# Redesigning a nanobody against a PPOX class F420-dependent oxidoreductase

The target is a PPOX class F420-dependent oxidoreductase from Chloroflexota.

Target sequence: MADPWASLKGAKYISLTTFRKNGTPVPTPVWFAELDSRVVVYTLDNSGKIKRIRNNAHVELAASDARGTIQGPKLQGSASIIPAGQAQRLEAALNRKYPWKRLFNLFARIRRTPRVYLDISSAS

Starting nanobody, numbered sequentially along the chain: EVQLVESGGGLVQAGDSLRLSCTASGRTISTGVMAWFRQAPGKEREFVSVIAVRYSATDYADSVRGRFSISADSAKNTVYLQMNSLKPEDTAVYYCAVLYIKDLLDFPKNFELQHWGQGTQVTVSS

Modelled complex:
Amino acid sequence: MADPWASLKGAKYISLTTFRKNGTPVPTPVWFAELDSRVVVYTLDNSGKIKRIRNNAHVELAASDARGTIQGPKLQGSASIIPAGQAQRLEAALNRKYPWKRLFNLFARIRRTPRVYLDISSAS
Amino acid sequence: EVQLVESGGGLVQAGDSLRLSCTASGRTISTGVMAWFRQAPGKEREFVSVIAVRYSATDYADSVRGRFSISADSAKNTVYLQMNSLKPEDTAVYYCAVLYIKDLLDFPKNFELQHWGQGTQVTVSS
Repeated sequence: MADPWASLKGAKYISLTTFRKNGTPVPTPVWFAELDSRVVVYTLDNSGKIKRIRNNAHVELAASDARGTIQGPKLQGSASIIPAGQAQRLEAALNRKYPWKRLFNLFARIRRTPRVYLDISSAS
Repeated sequence: EVQLVESGGGLVQAGDSLRLSCTASGRTISTGVMAWFRQAPGKEREFVSVIAVRYSATDYADSVRGRFSISADSAKNTVYLQMNSLKPEDTAVYYCAVLYIKDLLDFPKNFELQHWGQGTQVTVSS
């Protein structure tokens, strides 16, 4: 059947756009994995994208390079926050895709910043 | 120009210990993040251990936690992996790697700046 995330196949990163209350888009490159036709994003709960998602769950995403240069069409989605304790099965997929992810975990512990997983569902 | 040289691999029996060394040149490790990865035949490269040298903060893969210990000696520009209670499943080529990061908020971009050594073979017979 049609995969709403087909343009993300083979992409190493996505540009995830979150929105400020005034509608200003804030794109950031992020790590992601696909699991069961869903997009999962791993990030830190610091001052930016998580706060914006709590205010407005609408997000846009596109395949990108590590610097955020767009490499595919813009897709629409809705982000839900997954507590880290419920994301353990996703850890293996992300660790396999991104060997340096453990560095990010280490710095999150140093900075006492909670790790957060996002589950992005497509429109419809 | 950063170069990394691993040493200390070899053939040992299950239960033995080995210490791997990774010496860097071209740049100090004191501001770097040093890691060990390993690759067994027919498998993908997997994470073993990491140290953020400046903070002496460490992490380990679950399969080695409690048996392996990572440390650094900035004066010798060297990172160590002490491997105790070795098992046949620890058999792999072990790679040292370094990454220099100043801002984690832009982290995918920062993971394009990494250097790898040539690897050292560790073989554990049962």

Nothing was measured in a lab: all structures and effects on binding are model predictions.

## D59->R, P108->F and Q114->F

In the starting binder, the first reference, CDR2's D59 formed salt bridges with target R102 and R109. In CDR3, P108 sat against target Y13, P29, W31 and A66, and Q114 hydrogen-bonded to target W100.

This candidate was predicted to bind far worse, and its pose was unreliable. An arginine facing arginines could be repelled, and phenylalanine might crowd the proline's site, but the effects cannot be separated.

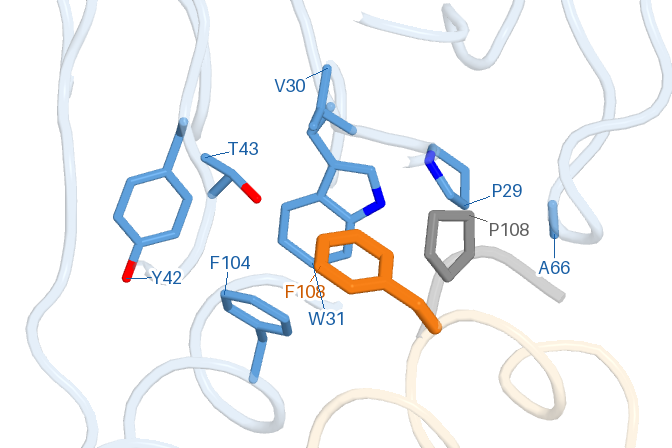
P108->F, with the old side chain in gray, the new one in orange, and target residues including P29, W31 and A66 in blue. Each close-up shows one of several predicted models, with close polar atoms joined by dashes; the text counts only contacts that most of the models share.

## L99->Y, K109->D and F111->I

In CDR3, L99 touched target W100 and L103, K109 met target R67 and shared a backbone hydrogen bond with A66, and F111 lay against target W31, W100 and L103.

Predicted binding dropped. With no trustworthy pose, it is unclear whether the reshaped hydrophobic side chains or the reversed charge mattered more.

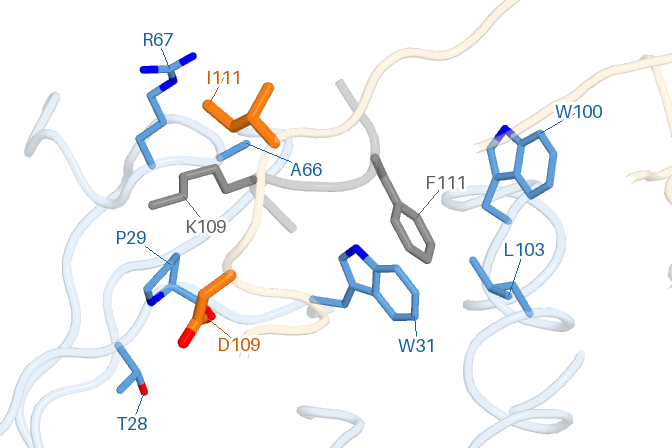
F111->I and K109->D laid onto the reference pose, with target W31, A66, R67, W100 and L103.

## A52->M, D59->L and L99->F

The binder's A52, in CDR2, grazed target L106 and F107. D59 had its salt bridges, and L99 rested on target W100 and L103.

Modelled binding came out weaker than for the reference, again without a dependable pose. Leucine cannot form salt bridges, though the added bulk at 52 or 99 could equally be responsible.

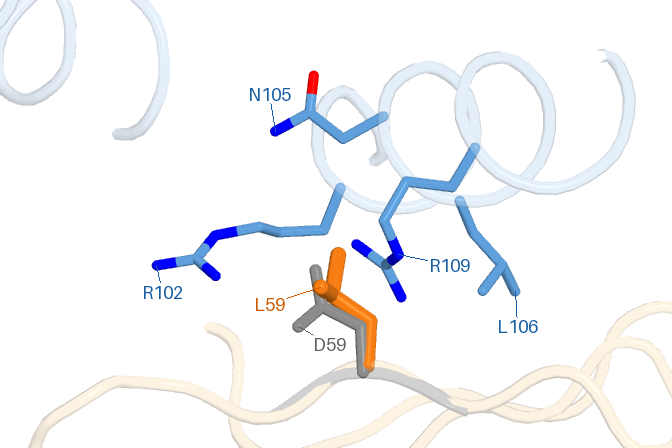
D59->L laid onto the reference pose, with target R102, L106 and R109.

## V33->F, V98->N and L105->N

CDR1's V33 touched target L103 and F107. In CDR3, V98 and L105 only brushed target W100 and N46, respectively.

The predicted outcome was a wash, and the reference stood. Binder F33 added target L106 to its contacts and both asparagines stayed peripheral, while D59 lost its salt bridge to target R102. Gains and losses may have cancelled.

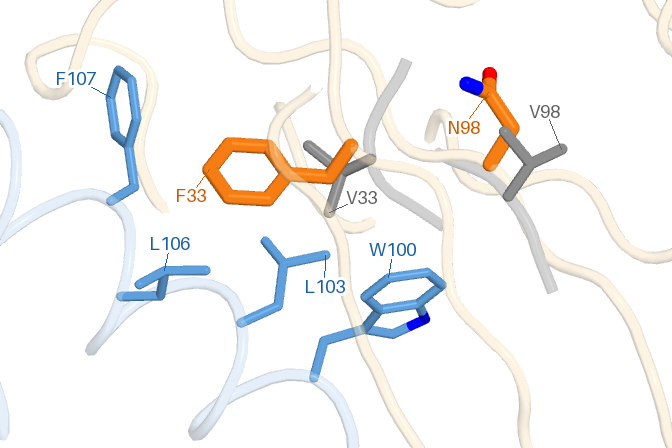
V33->F and V98->N, with target W100, L103, L106 and F107.

## V50->F, F107->W and Q114->S

CDR2's V50 lightly touched target L106. The binder's F107, in CDR3, lay against target W31 and F104, and Q114 hydrogen-bonded to target W100.

Computed affinity held steady, so none of these changes was kept. Binder F50 engaged target R102, L103 and L106, and W107 extended to target Y42 and T43. The extra packing may have been offset by lost hydrogen bonds, from position 114 to target W100 and from binder T58 to target R109.

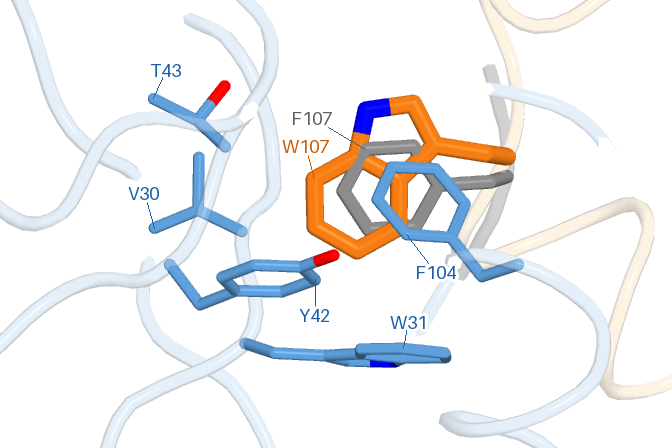
F107->W, with target W31, Y42, T43 and F104.

## F111->E

The binder's F111 made hydrophobic contact with target W31, W100 and L103.

All told, this candidate was predicted to bind more strongly, and it became the reference. E111 stayed against target W31 and hydrogen-bonded to both it and Y13. Tyrosine and tryptophan carry hydrogen-bond donors that phenylalanine cannot satisfy, so a carboxylate probably suited this aromatic patch better. The gain came despite binder K109 losing its backbone bond to target A66.

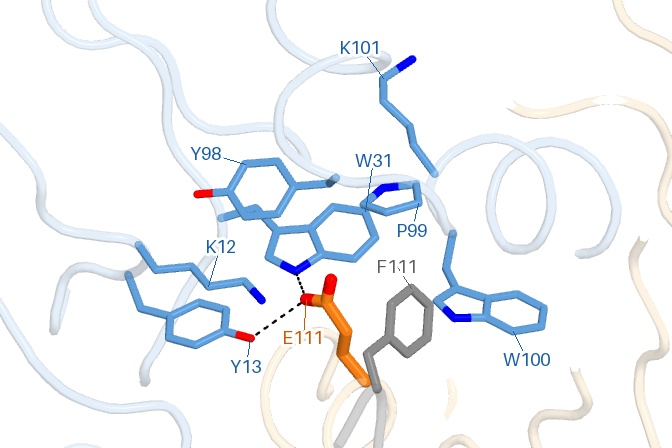
F111->E, with target Y13, W31, Y98 and W100.

## A57->S, K109->R and Q114->I

CDR2's A57 touched target L106 and I110. Binder K109 now only skimmed target A66 and R67, while Q114 retained its hydrogen bond to target W100.

This candidate bound better in the model, and all three changes were carried forward. S57 kept contact with target I110, and I114 met target W100 through packing alone. Binder R109 leaned on target R67 despite their like charges. Binder A35, F37 and V50 also picked up target L103, suggesting a better seat on that helix, though this comparison cannot credit any one change.

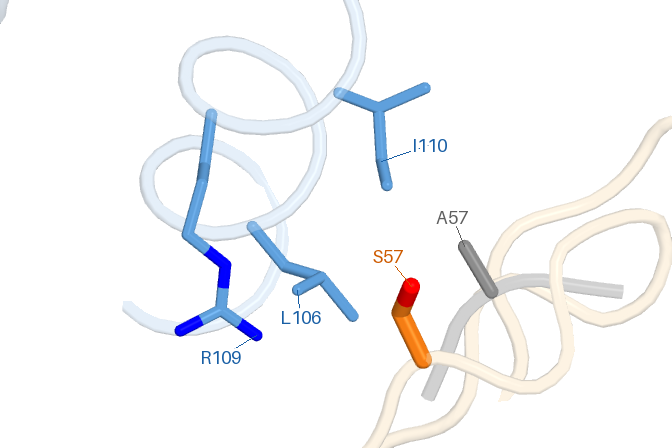
A57->S, with target L106, R109 and I110.

## V50->L

In the updated reference, the binder's V50 rested against L103 and L106 on the target helix.

Predicted binding fell sharply. L50 touched target R102 and L103 but left L106, as did binder A52, and T58 lost its backbone bond to target R109. Leucine's shape may have unsettled CDR2. Size alone is a poor explanation, since phenylalanine had been tolerated here alongside other changes in the starting design.

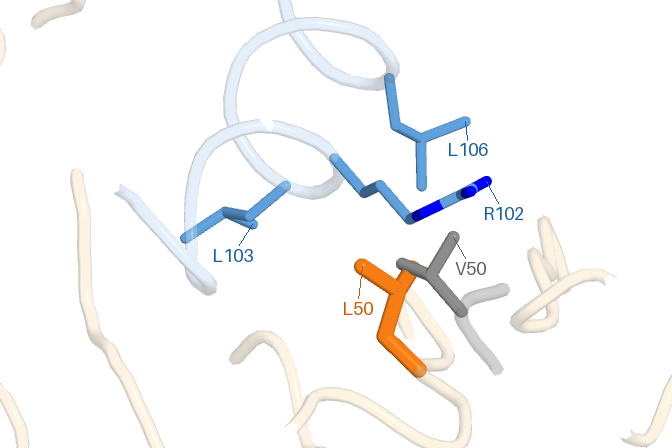
V50->L, with target R102, L103 and L106.

## S57->A

The binder's S57 touched target I110, and this change restored the original alanine.

Computed binding came out much weaker than for the reference. A57 regained target L106, but binder V50 lost it, and A35 and F37 lost target L103. Serine therefore mattered in this background, perhaps by helping to position CDR2 along the helix. Its own contacts did not explain so large an effect.

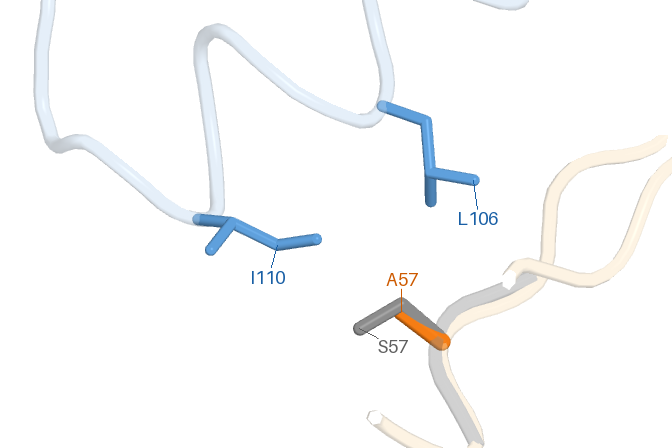
S57->A, with the earlier binder laid onto the new pose beside target L106 and I110.

## F107->D

By this point, the binder's F107 was resting on target T28, away from W31 and F104.

The predicted outcome was a gain, and D107 joined the reference. The aspartate only grazed target P29 and W31, while binder R109 picked up target P29. These contacts hardly account for the improvement. Possibly the ring had been contributing little, and a small acid suited the neighborhood of target K49, although no salt bridge between them appeared.

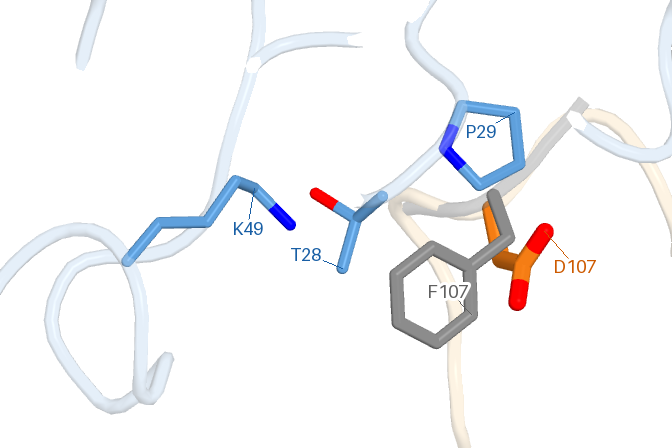
F107->D, with target T28, P29 and K49.

## A35->I

CDR1's small A35 sat against target L103.

Modelled affinity fell steeply. I35 still touched L103, but binder F37 no longer did. Binder I114 also lost target F104, and S57 lost a hydrogen bond it had by now formed with target R109. The branched side chain probably acted as a wedge, holding its neighbors off the helix.

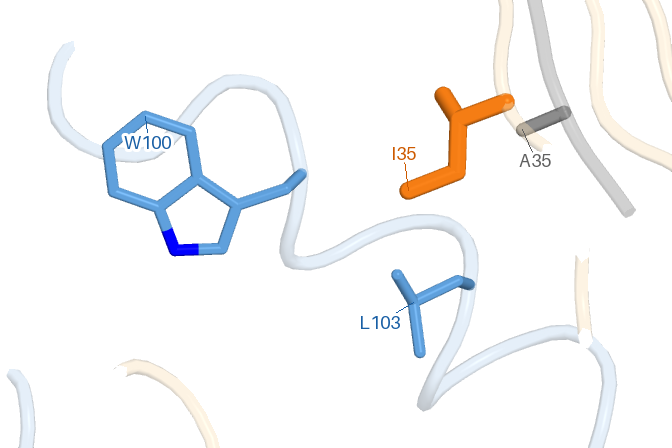
A35->I, with target W100 and L103.

## N110->R

The binder's N110, in CDR3, lay against target F104.

All told, predicted binding was about the same, and N110 stayed. Arginine kept the F104 contact. Elsewhere, binder I101 gained target F107, while D103 lost a salt bridge to target R111. The position appeared to accept a long, charged side chain without benefiting from it.

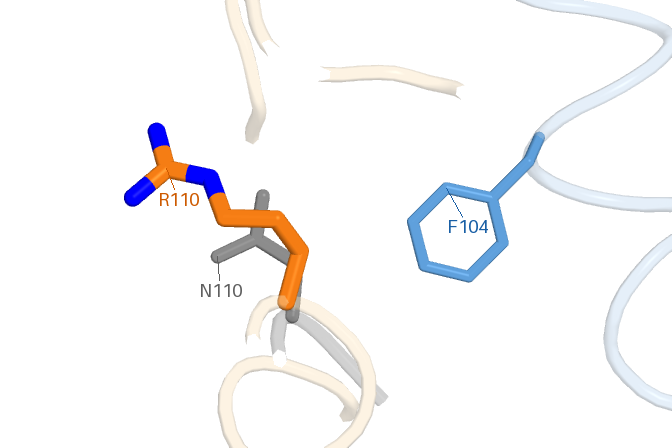
N110->R, with target F104.

## V33->T, M34->V and N110->A

In CDR1, V33 touched target L103, L106 and F107, whereas M34 had no consistent contact. Binder N110 met target F104.

This candidate was predicted to bind about as well as the reference, which was retained. T33 held only target L103, V34 just reached it, and A110 touched target W31 and F104. Binder S57 lost its hydrogen bond to target R109, but D59 formed a salt bridge there, possibly compensating.

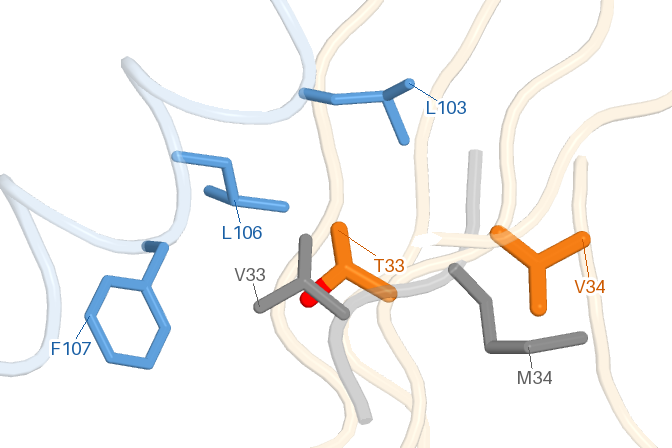
V33->T and M34->V, with target L103, L106 and F107.

## P108->E

The binder's P108 nestled against target W31 and the strand residues Y13, P29 and V30.

Predicted binding dropped heavily, and the model could not place the binder reliably. Proline offers a compact nonpolar ring and restrains the backbone, so glutamate likely sacrificed both fit and loop shape. The earlier candidate containing P108->F is consistent with that reading, though it carried other changes.

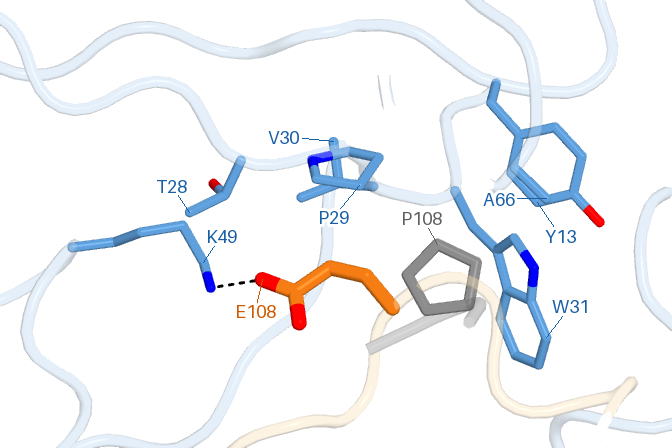
P108->E, with target Y13, P29, V30 and W31.

## Y55->F

CDR2's Y55 leaned on target I110.

Modelled binding came out about equal to the reference, so tyrosine remained. F55 preserved the I110 contact, suggesting that the ring did the work and the hydroxyl added little.

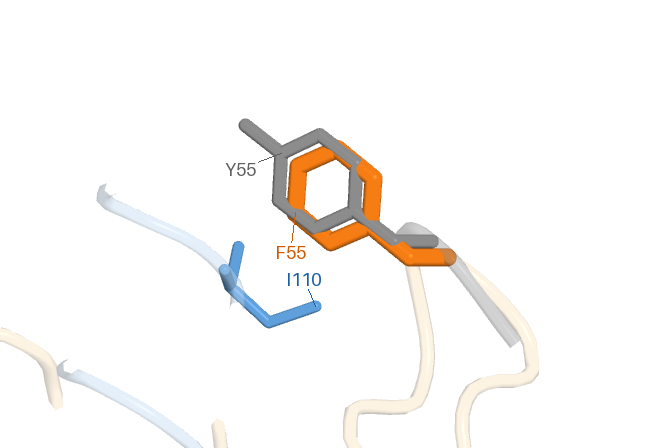
Y55->F, with target I110.

## L105->Y, D107->F and I114->Q

In CDR3, L105 touched target F107 and A108, D107 brushed target P29 and W31, and I114 lay against target W100 and F104.

The predicted outcome was a loss, and the pose shifted. Binder Y105 moved to target L44, N46 and S47, hydrogen-bonding to N46. The restored F107 met target W31, Y42 and F104, and Q114 again hydrogen-bonded to W100. However, binder A35, F37 and V50 all lost target L103. The new contacts may have come at the expense of that grip, with no single change clearly at fault.

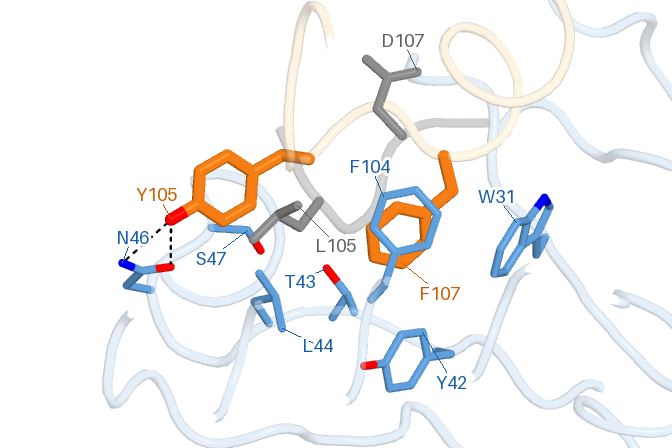
L105->Y and D107->F, with target W31, Y42, L44, N46, S47 and F104.

## L105->F

The binder's L105 sat against F107 and A108 on the target helix.

Computed affinity held steady, and the change was not kept. F105 retained both contacts, added target L44 and R111, and made a backbone hydrogen bond to target Y42. Binder D103 lost its salt bridge to target R111, which may have cancelled the benefit.

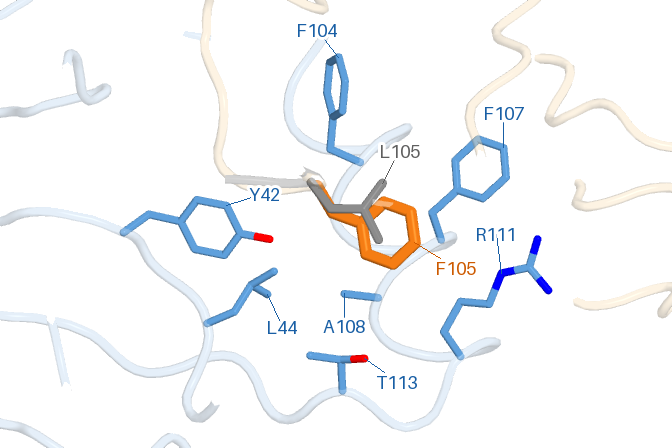
L105->F, with target Y42, L44, F107, A108 and R111.

## The best design

The best design carried A57->S, F107->D, K109->R, F111->E and Q114->I. It was predicted to bind far better than the starting nanobody, with a confidently modelled interface.

Its sequence: EVQLVESGGGLVQAGDSLRLSCTASGRTISTGVMAWFRQAPGKEREFVSVIAVRYSSTDYADSVRGRFSISADSAKNTVYLQMNSLKPEDTAVYYCAVLYIKDLLDDPRNEELIHWGQGTQVTVSS

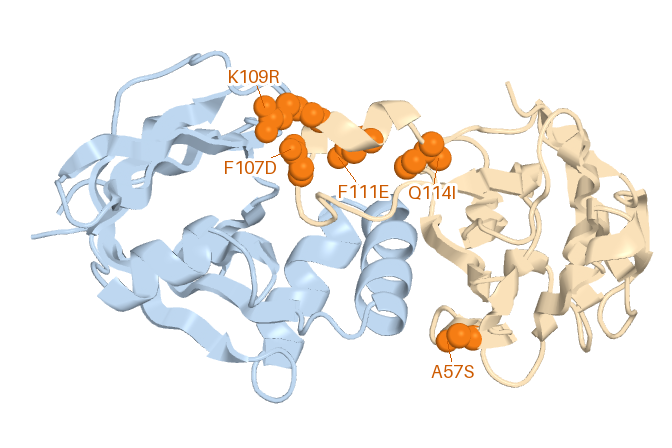
The final complex, with the target in pale blue, the binder in pale orange and the changed side chains as orange spheres.

## What this target wants from a binder

The predictions favor a closely fitted hydrophobic surface against the target helix bearing W100, L103, F104, L106, F107 and I110. Binder V33, A35, F37, V50, L99, I101, L105 and I114 supplied much of it. Alanine at 35 and valine at 50 were strongly preferred to isoleucine and leucine, respectively, while either tyrosine or phenylalanine served at 55.

Around that surface, the models favor polar partners for the target's basic residues. Binder S57 and the T58 backbone hydrogen-bonded to target R109, while D59, D103 and D106 paired with target R102, R111 and K49, respectively. Of these, only the serine was tested alone.

In CDR3, the predictions favor proline at 108 against the target's strands, aspartate over phenylalanine at 107, and glutamate at 111, which ultimately hydrogen-bonded to target Y13, W31 and W100. Position 110 was permissive.

They argue against replacing binder P108, returning S57 to alanine or crowding target L103. Extra aromatic bulk often added contacts without improving predicted binding, whereas well-placed polar side chains gave the clearest gains.